Scientist: How does a small protein grip a site that mixes positive charges, exposed backbone and nonpolar patches, when every polar group it buries must give up water? The target is pyrimidine dimer DNA glycosylase, and the design is a 77-residue minibinder.

The target sequence is MRIWDIPPEKMCRQHLLGEHRELHALWSIITNNKKAYAHHPETLRWKGKLKALYLRHEALVEEMSKRGYKHHTPLDPALATGVAVQNEFVTTYEEQVRILKERGCDCRV

The starting binder is PSDEDIDDAIHIAKIYVKLLESDPEDARLVRLMRRAIRAAERRDSRRVRRARDRVRREADRLGLDDQDDVLEILGGM

Structure prediction before any mutation:
Amino acid sequence: MRIWDIPPEKMCRQHLLGEHRELHALWSIITNNKKAYAHHPETLRWKGKLKALYLRHEALVEEMSKRGYKHHTPLDPALATGVAVQNEFVTTYEEQVRILKERGCDCRV
Amino acid sequence: PSDEDIDDAIHIAKIYVKLLESDPEDARLVRLMRRAIRAAERRDSRRVRRARDRVRREADRLGLDDQDDVLEILGGM
């Protein structure tokens, strides 16, 4: 489970759509207080920052729409509470770029 | 994993299926994930591990890597 800190326009199809699914999973974990993932680094990073997570979702959906991907599921904006900015990283931006380069995907990194 | 851990993994797996099921390219992955979900609901650990391995192989074939956290919990059954 990972929310990338890389601009969505740089992500390949698989990673863009994959992050969108993982974001929905993370959103549900936090909003429904699911315990299995309570100590996951991403859960800890985004807890109290559902507004920022909502804005990331909207950025993913905008890029999906720009590419003609029609797989949308809206988040409830009434649940988009808390901090509107994410400045904490699980891994550095440079490490995330290295991971994507090693995967050999079509990500523009 | 506890019963709560398994139920939470099932919850997340159902979210992934819902988001994948509209794309016919993902139909085999969706079918395999539904088998894993049903086996997990029955607490049939042998069928869960078999279905997990097939899900991982199909996800790899499609170039998808977002199933790993769910598969890790279910693999501990």

Colleague: All structures and binding effects here come from modelling, and none has been tested experimentally.

Scientist: Each mutant is compared with the best so far, the working design. With the loop mutation D66N, does the binder become less sticky?

Colleague: Yes, it is predicted to be less sticky. D66 lies against target G18 and E22 and forms a salt bridge with target R21. Asparagine holds no steady contact despite its similar size, which suggests that the charge anchors this loop. D66 stays.

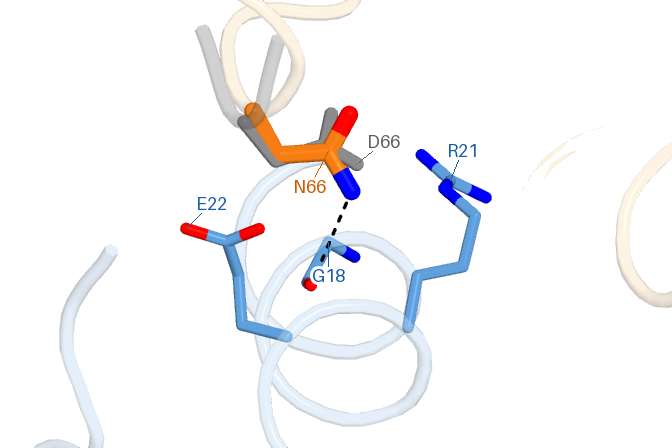
D66N beside target G18, R21 and E22, with the old side chain gray, the new one orange and target residues blue. The close-ups each come from a single predicted structure, whose polar contacts are dashed; a bond that most other predictions lack is treated as absent in the text.

Scientist: Is G63P worse at binding than the working design?

Colleague: Yes, far worse in the prediction. This loop glycine only grazes target Q14. Proline rests against it, but binder I12 and Y16 lose contact with target A25. The rigid ring may force a loop shape that disturbs helix 1.

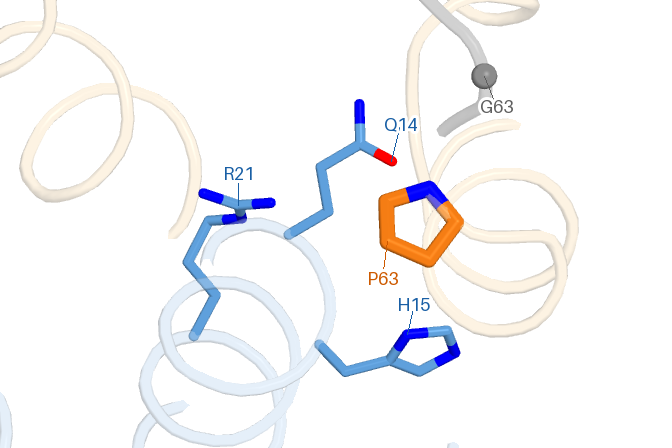
G63P near target Q14, H15 and R21, with the old binder laid onto the new pose.

Scientist: Is L64W, in the same loop, a favourable change?

Colleague: Yes, it is predicted to be favourable. Leucine touches only target Q14, whereas tryptophan also reaches target L17 and R21. Its broad ring probably buries more nonpolar surface. This mutant becomes the working design.

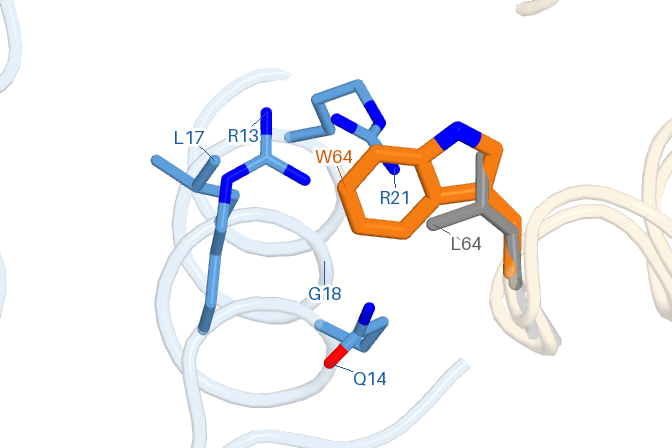
L64W with target Q14, L17 and R21.

Scientist: True or false: D26Y, in helix 2, would favour binding.

Colleague: False; modelled binding is about the same. D26 has no steady partner, and tyrosine merely brushes target R13, L17 and R21. Binder W64 gains a hydrogen bond to target E22 but leaves target Q14 and L17, so gains and losses may cancel. D26 stays.

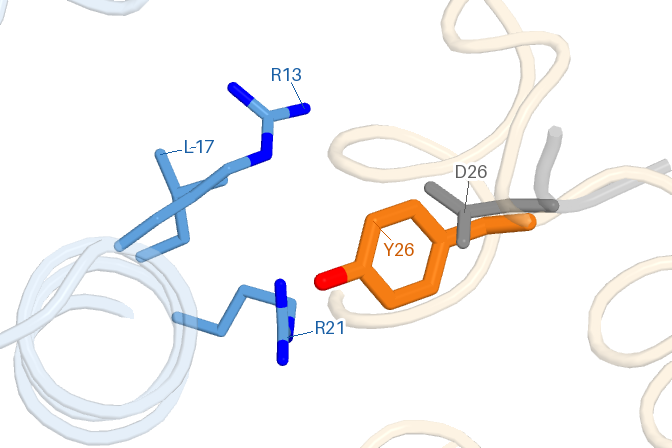
D26Y near target R13, L17 and R21.

Scientist: What is the binding outcome of W64L with V70I?

Colleague: A predicted reduction. Leucine gives up target L17 and R21, while position 70, in helix 4, only skims target Y37 with either side chain. Since L64W helps alone, losing tryptophan is the likely cause, and W64 is kept.

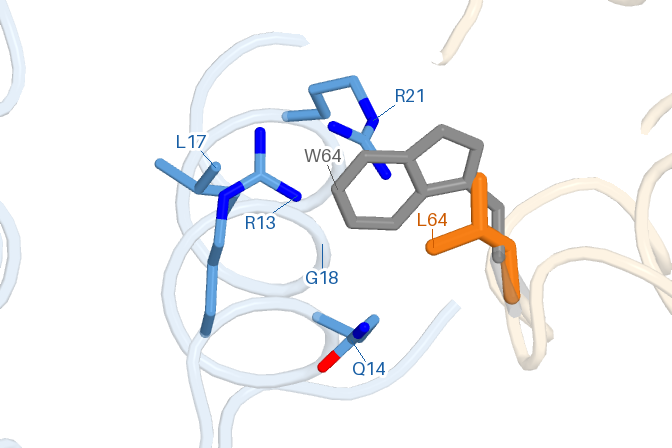
W64L with target Q14, L17 and R21.

Scientist: Is I12F with G63Q predicted to improve on the working design?

Colleague: No, it is a large step backward. I12, in helix 1, sits against target A25 and I29. Phenylalanine adds target K34, A36 and Y37, and binder Q63 makes a backbone hydrogen bond to target Q14. However, binder D5 and I15 lose their packing on target A36 and H24, respectively. Either crowding by the ring or lost glycine flexibility could be responsible.

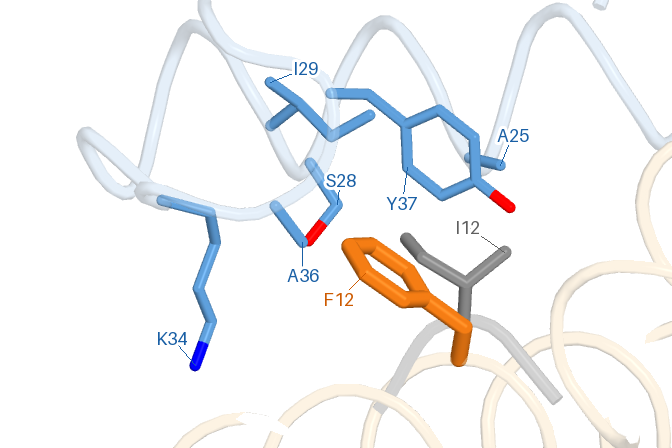
I12F among target A25, I29, K34, A36 and Y37.

Scientist: Do D8N and D69N together make the binder less sticky?

Colleague: Yes, far less sticky by prediction. D8, in helix 1, hydrogen-bonds to the backbone of target K35 and A36, whereas asparagine merely touches A36. In helix 4, N69 keeps the hydrogen bond to target M1's backbone but loses packing on target M1 and Y37. The effects of the two mutations cannot be separated here.

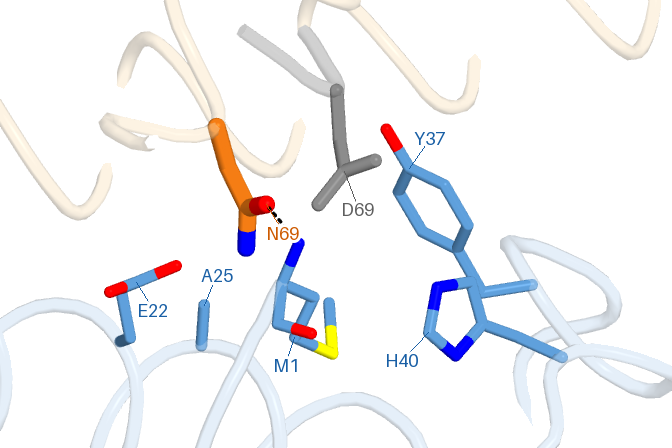
D69N near target M1, E22 and Y37.

Scientist: Is I12R with L20F worse at binding?

Colleague: Yes, it is computed to be far worse. Before mutation, I12 meets target A25 and I29, and L20, also in helix 1, leans on target R21. The mutant cannot be placed reliably, so its contacts are unknown. Putting a charge against a nonpolar patch is a plausible problem, though F20 may contribute.

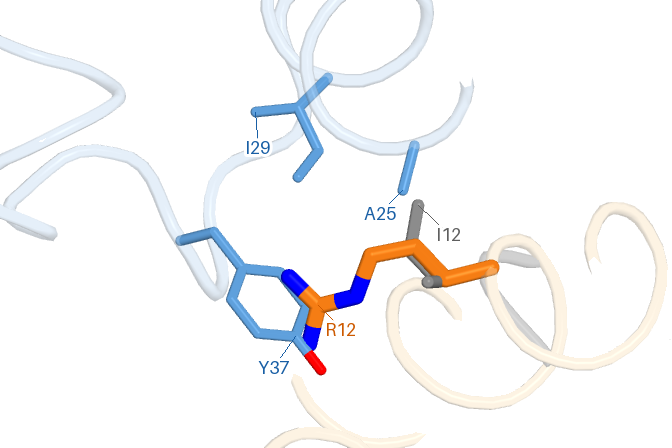
I12R near target A25, I29 and Y37, with the mutant laid onto the earlier design's pose.

Scientist: Is I12V a favourable change?

Colleague: It is neutral in the prediction. Valine keeps target I29 and trades target A25 for Y37, while binder I15 picks up A25. The patch seems to tolerate a smaller branched side chain, but the working design retains I12.

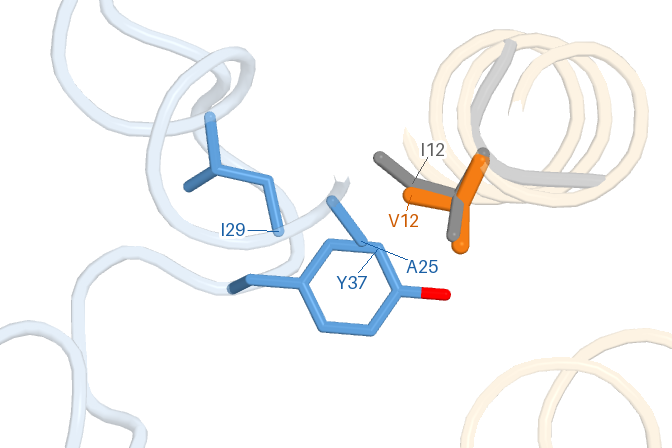
I12V with target A25, I29 and Y37.

Scientist: True or false: the loop mutation D65Y would favour binding.

Colleague: False; binding is expected to be essentially unaffected. Aspartate hydrogen-bonds to target H15 and pairs with the charge of target R103. Tyrosine instead lies against both, and against target Q14, so packing apparently compensates for the polar bonds. D65 stays.

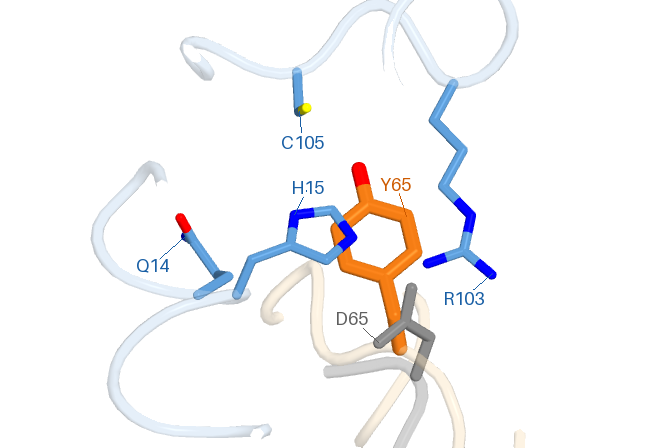
D65Y beside target Q14, H15 and R103.

Scientist: What does L19K do to binding?

Colleague: It brings a large predicted reduction. L19, in helix 1, nestles against target R21, H24 and T73, and with lysine no dependable bound arrangement emerges. Leucine probably covers the nonpolar parts of these polar residues, whereas lysine would bring positive charge near the arginine.

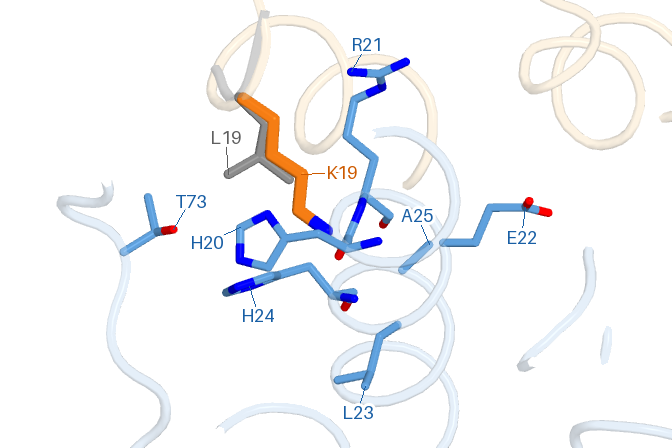
L19K near target R21, H24 and T73, with the mutant laid onto the earlier design's pose.

Scientist: Is D8W with L19I predicted to be an improvement?

Colleague: No, it is a major step backward, and the binder's placement becomes uncertain. Tryptophan cannot accept the hydrogen bonds that D8 makes with the target backbone, and isoleucine may fit differently against target R21, H24 and T73. Either mutation could matter.

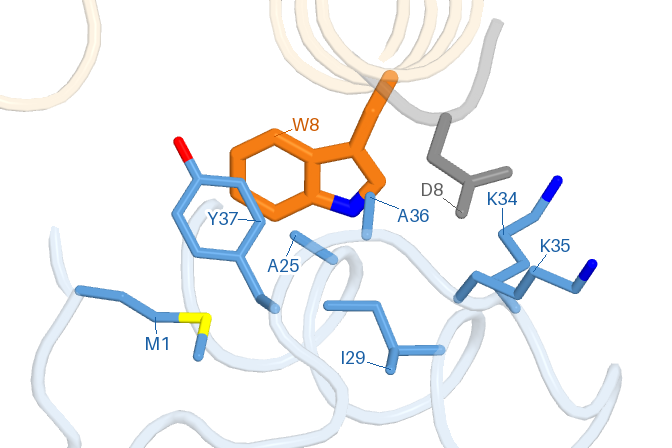
D8W with target K34, K35, A36 and Y37.

Scientist: With D8E alone, does the binder become less sticky?

Colleague: Yes, it is modelled as much less sticky. Glutamate still touches target K34 and A36 but loses the hydrogen bonds to the backbone of target K35 and A36. The charge is unchanged, so the extra methylene probably misplaces the carboxylate.

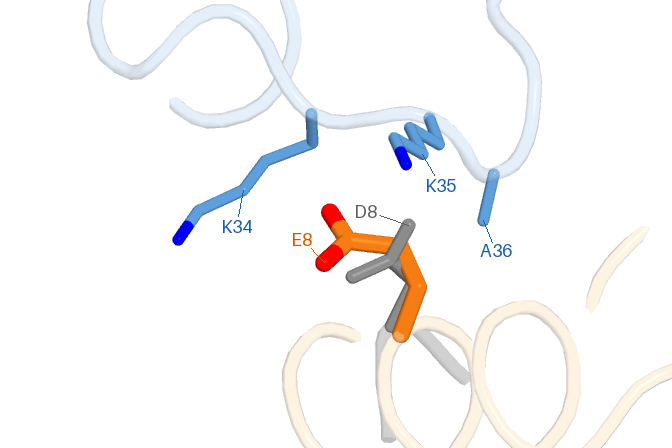
D8E beside target K34, K35 and A36.

Scientist: Is D8E with H11Y worse than the working design?

Colleague: Yes, predicted binding is far worse. E8 again lacks the bonds to the target backbone. In helix 1, Y11 keeps contact with target K34 but replaces histidine's hydrogen bond to target S28 with packing. D8E alone could account for the drop, so tyrosine's own effect is unclear.

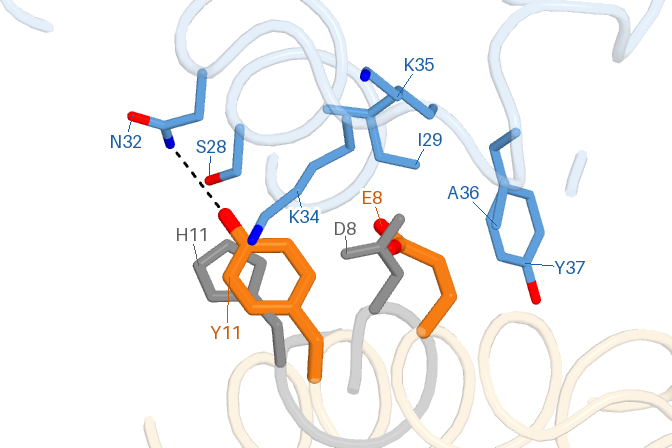
D8E and H11Y near target S28, K34, K35 and A36.

Scientist: Is H11D with V70Y favourable?

Colleague: Yes, the prediction is favourable. D11 gives up the hydrogen bond to target S28 and forms a salt bridge with target K34. Where valine hardly reaches target Y37, Y70 makes a backbone hydrogen bond to it. Either interaction may supply the gain, and both mutations enter the working design.

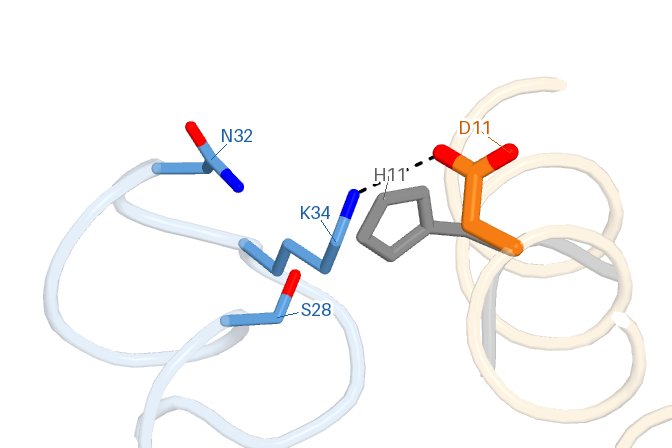
H11D with target S28, N32 and K34.

Scientist: True or false: D11F would now favour binding.

Colleague: False; it is predicted to disfavour binding strongly. The salt bridge to target K34 disappears, the binder shifts, and phenylalanine lands on target Q14. Binder D5, I12 and Y16 all lose contacts, suggesting that helix 1 is poorly seated.

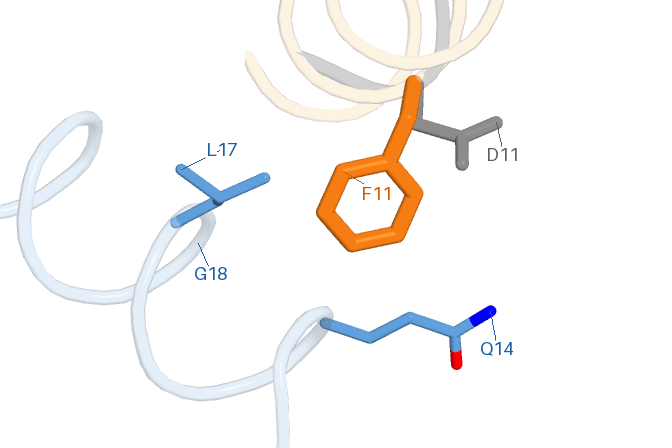
D11F near target Q14, L17 and G18, with the old binder laid onto the new pose.

Scientist: What is the outcome of D11F with D23E?

Colleague: A large reduction in predicted binding. Here F11 rests on target S28 and K34, again without the salt bridge. The loop residue D23 pairs with target R13, but glutamate only grazes target R13 and Y69. Binder D8 gains a salt bridge to target K34, apparently too little to compensate. D11F is already costly alone, so the share of D23E is unknown.

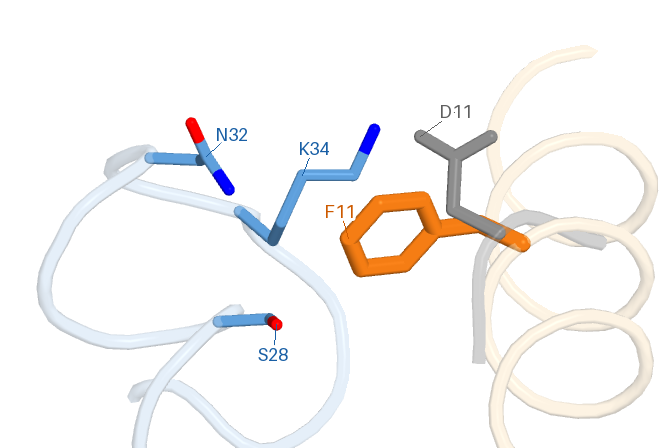
D11F beside target S28, N32 and K34.

Scientist: Which design is best overall?

Colleague: The one carrying L64W, H11D and V70Y. It is predicted to bind far better than the start, with a confidently modelled interface.

Its sequence is PSDEDIDDAIDIAKIYVKLLESDPEDARLVRLMRRAIRAAERRDSRRVRRARDRVRREADRLGWDDQDDYLEILGGM

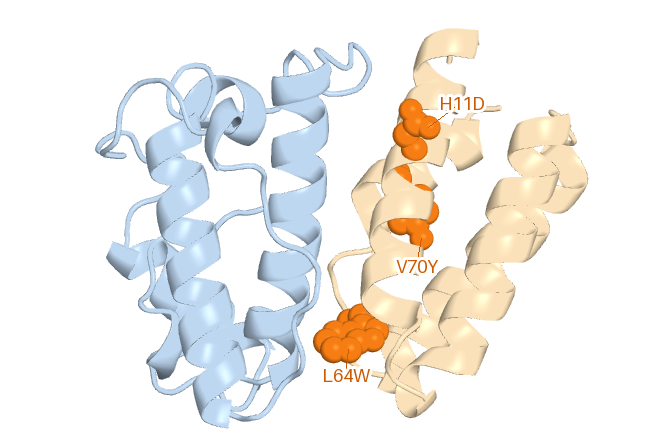
The final complex, with the target pale blue, the binder pale orange and side chains that differ from the start as orange spheres.

Scientist: What does this target want from a binder?

Colleague: Along helix 1, the predictions favour aspartate at position 8 for the backbone of target K35 and A36, isoleucine or valine at 12 for the patch around target I29, and leucine at 19 against target R21, H24 and T73. They also favour aspartate at 11 facing target K34, although its gain over histidine is seen only together with tyrosine at 70.

In the loop, they favour glycine at 63, a broad aromatic ring at 64 and a negative charge at 66 for target R21. Binder positions 26 and 65 accept either aspartate or tyrosine.

They argue against lengthening D8, neutralising D66, or placing phenylalanine at 11, lysine at 19 or proline at 63. Bulky or charged residues at 12 also look risky, though that evidence comes only from double mutants.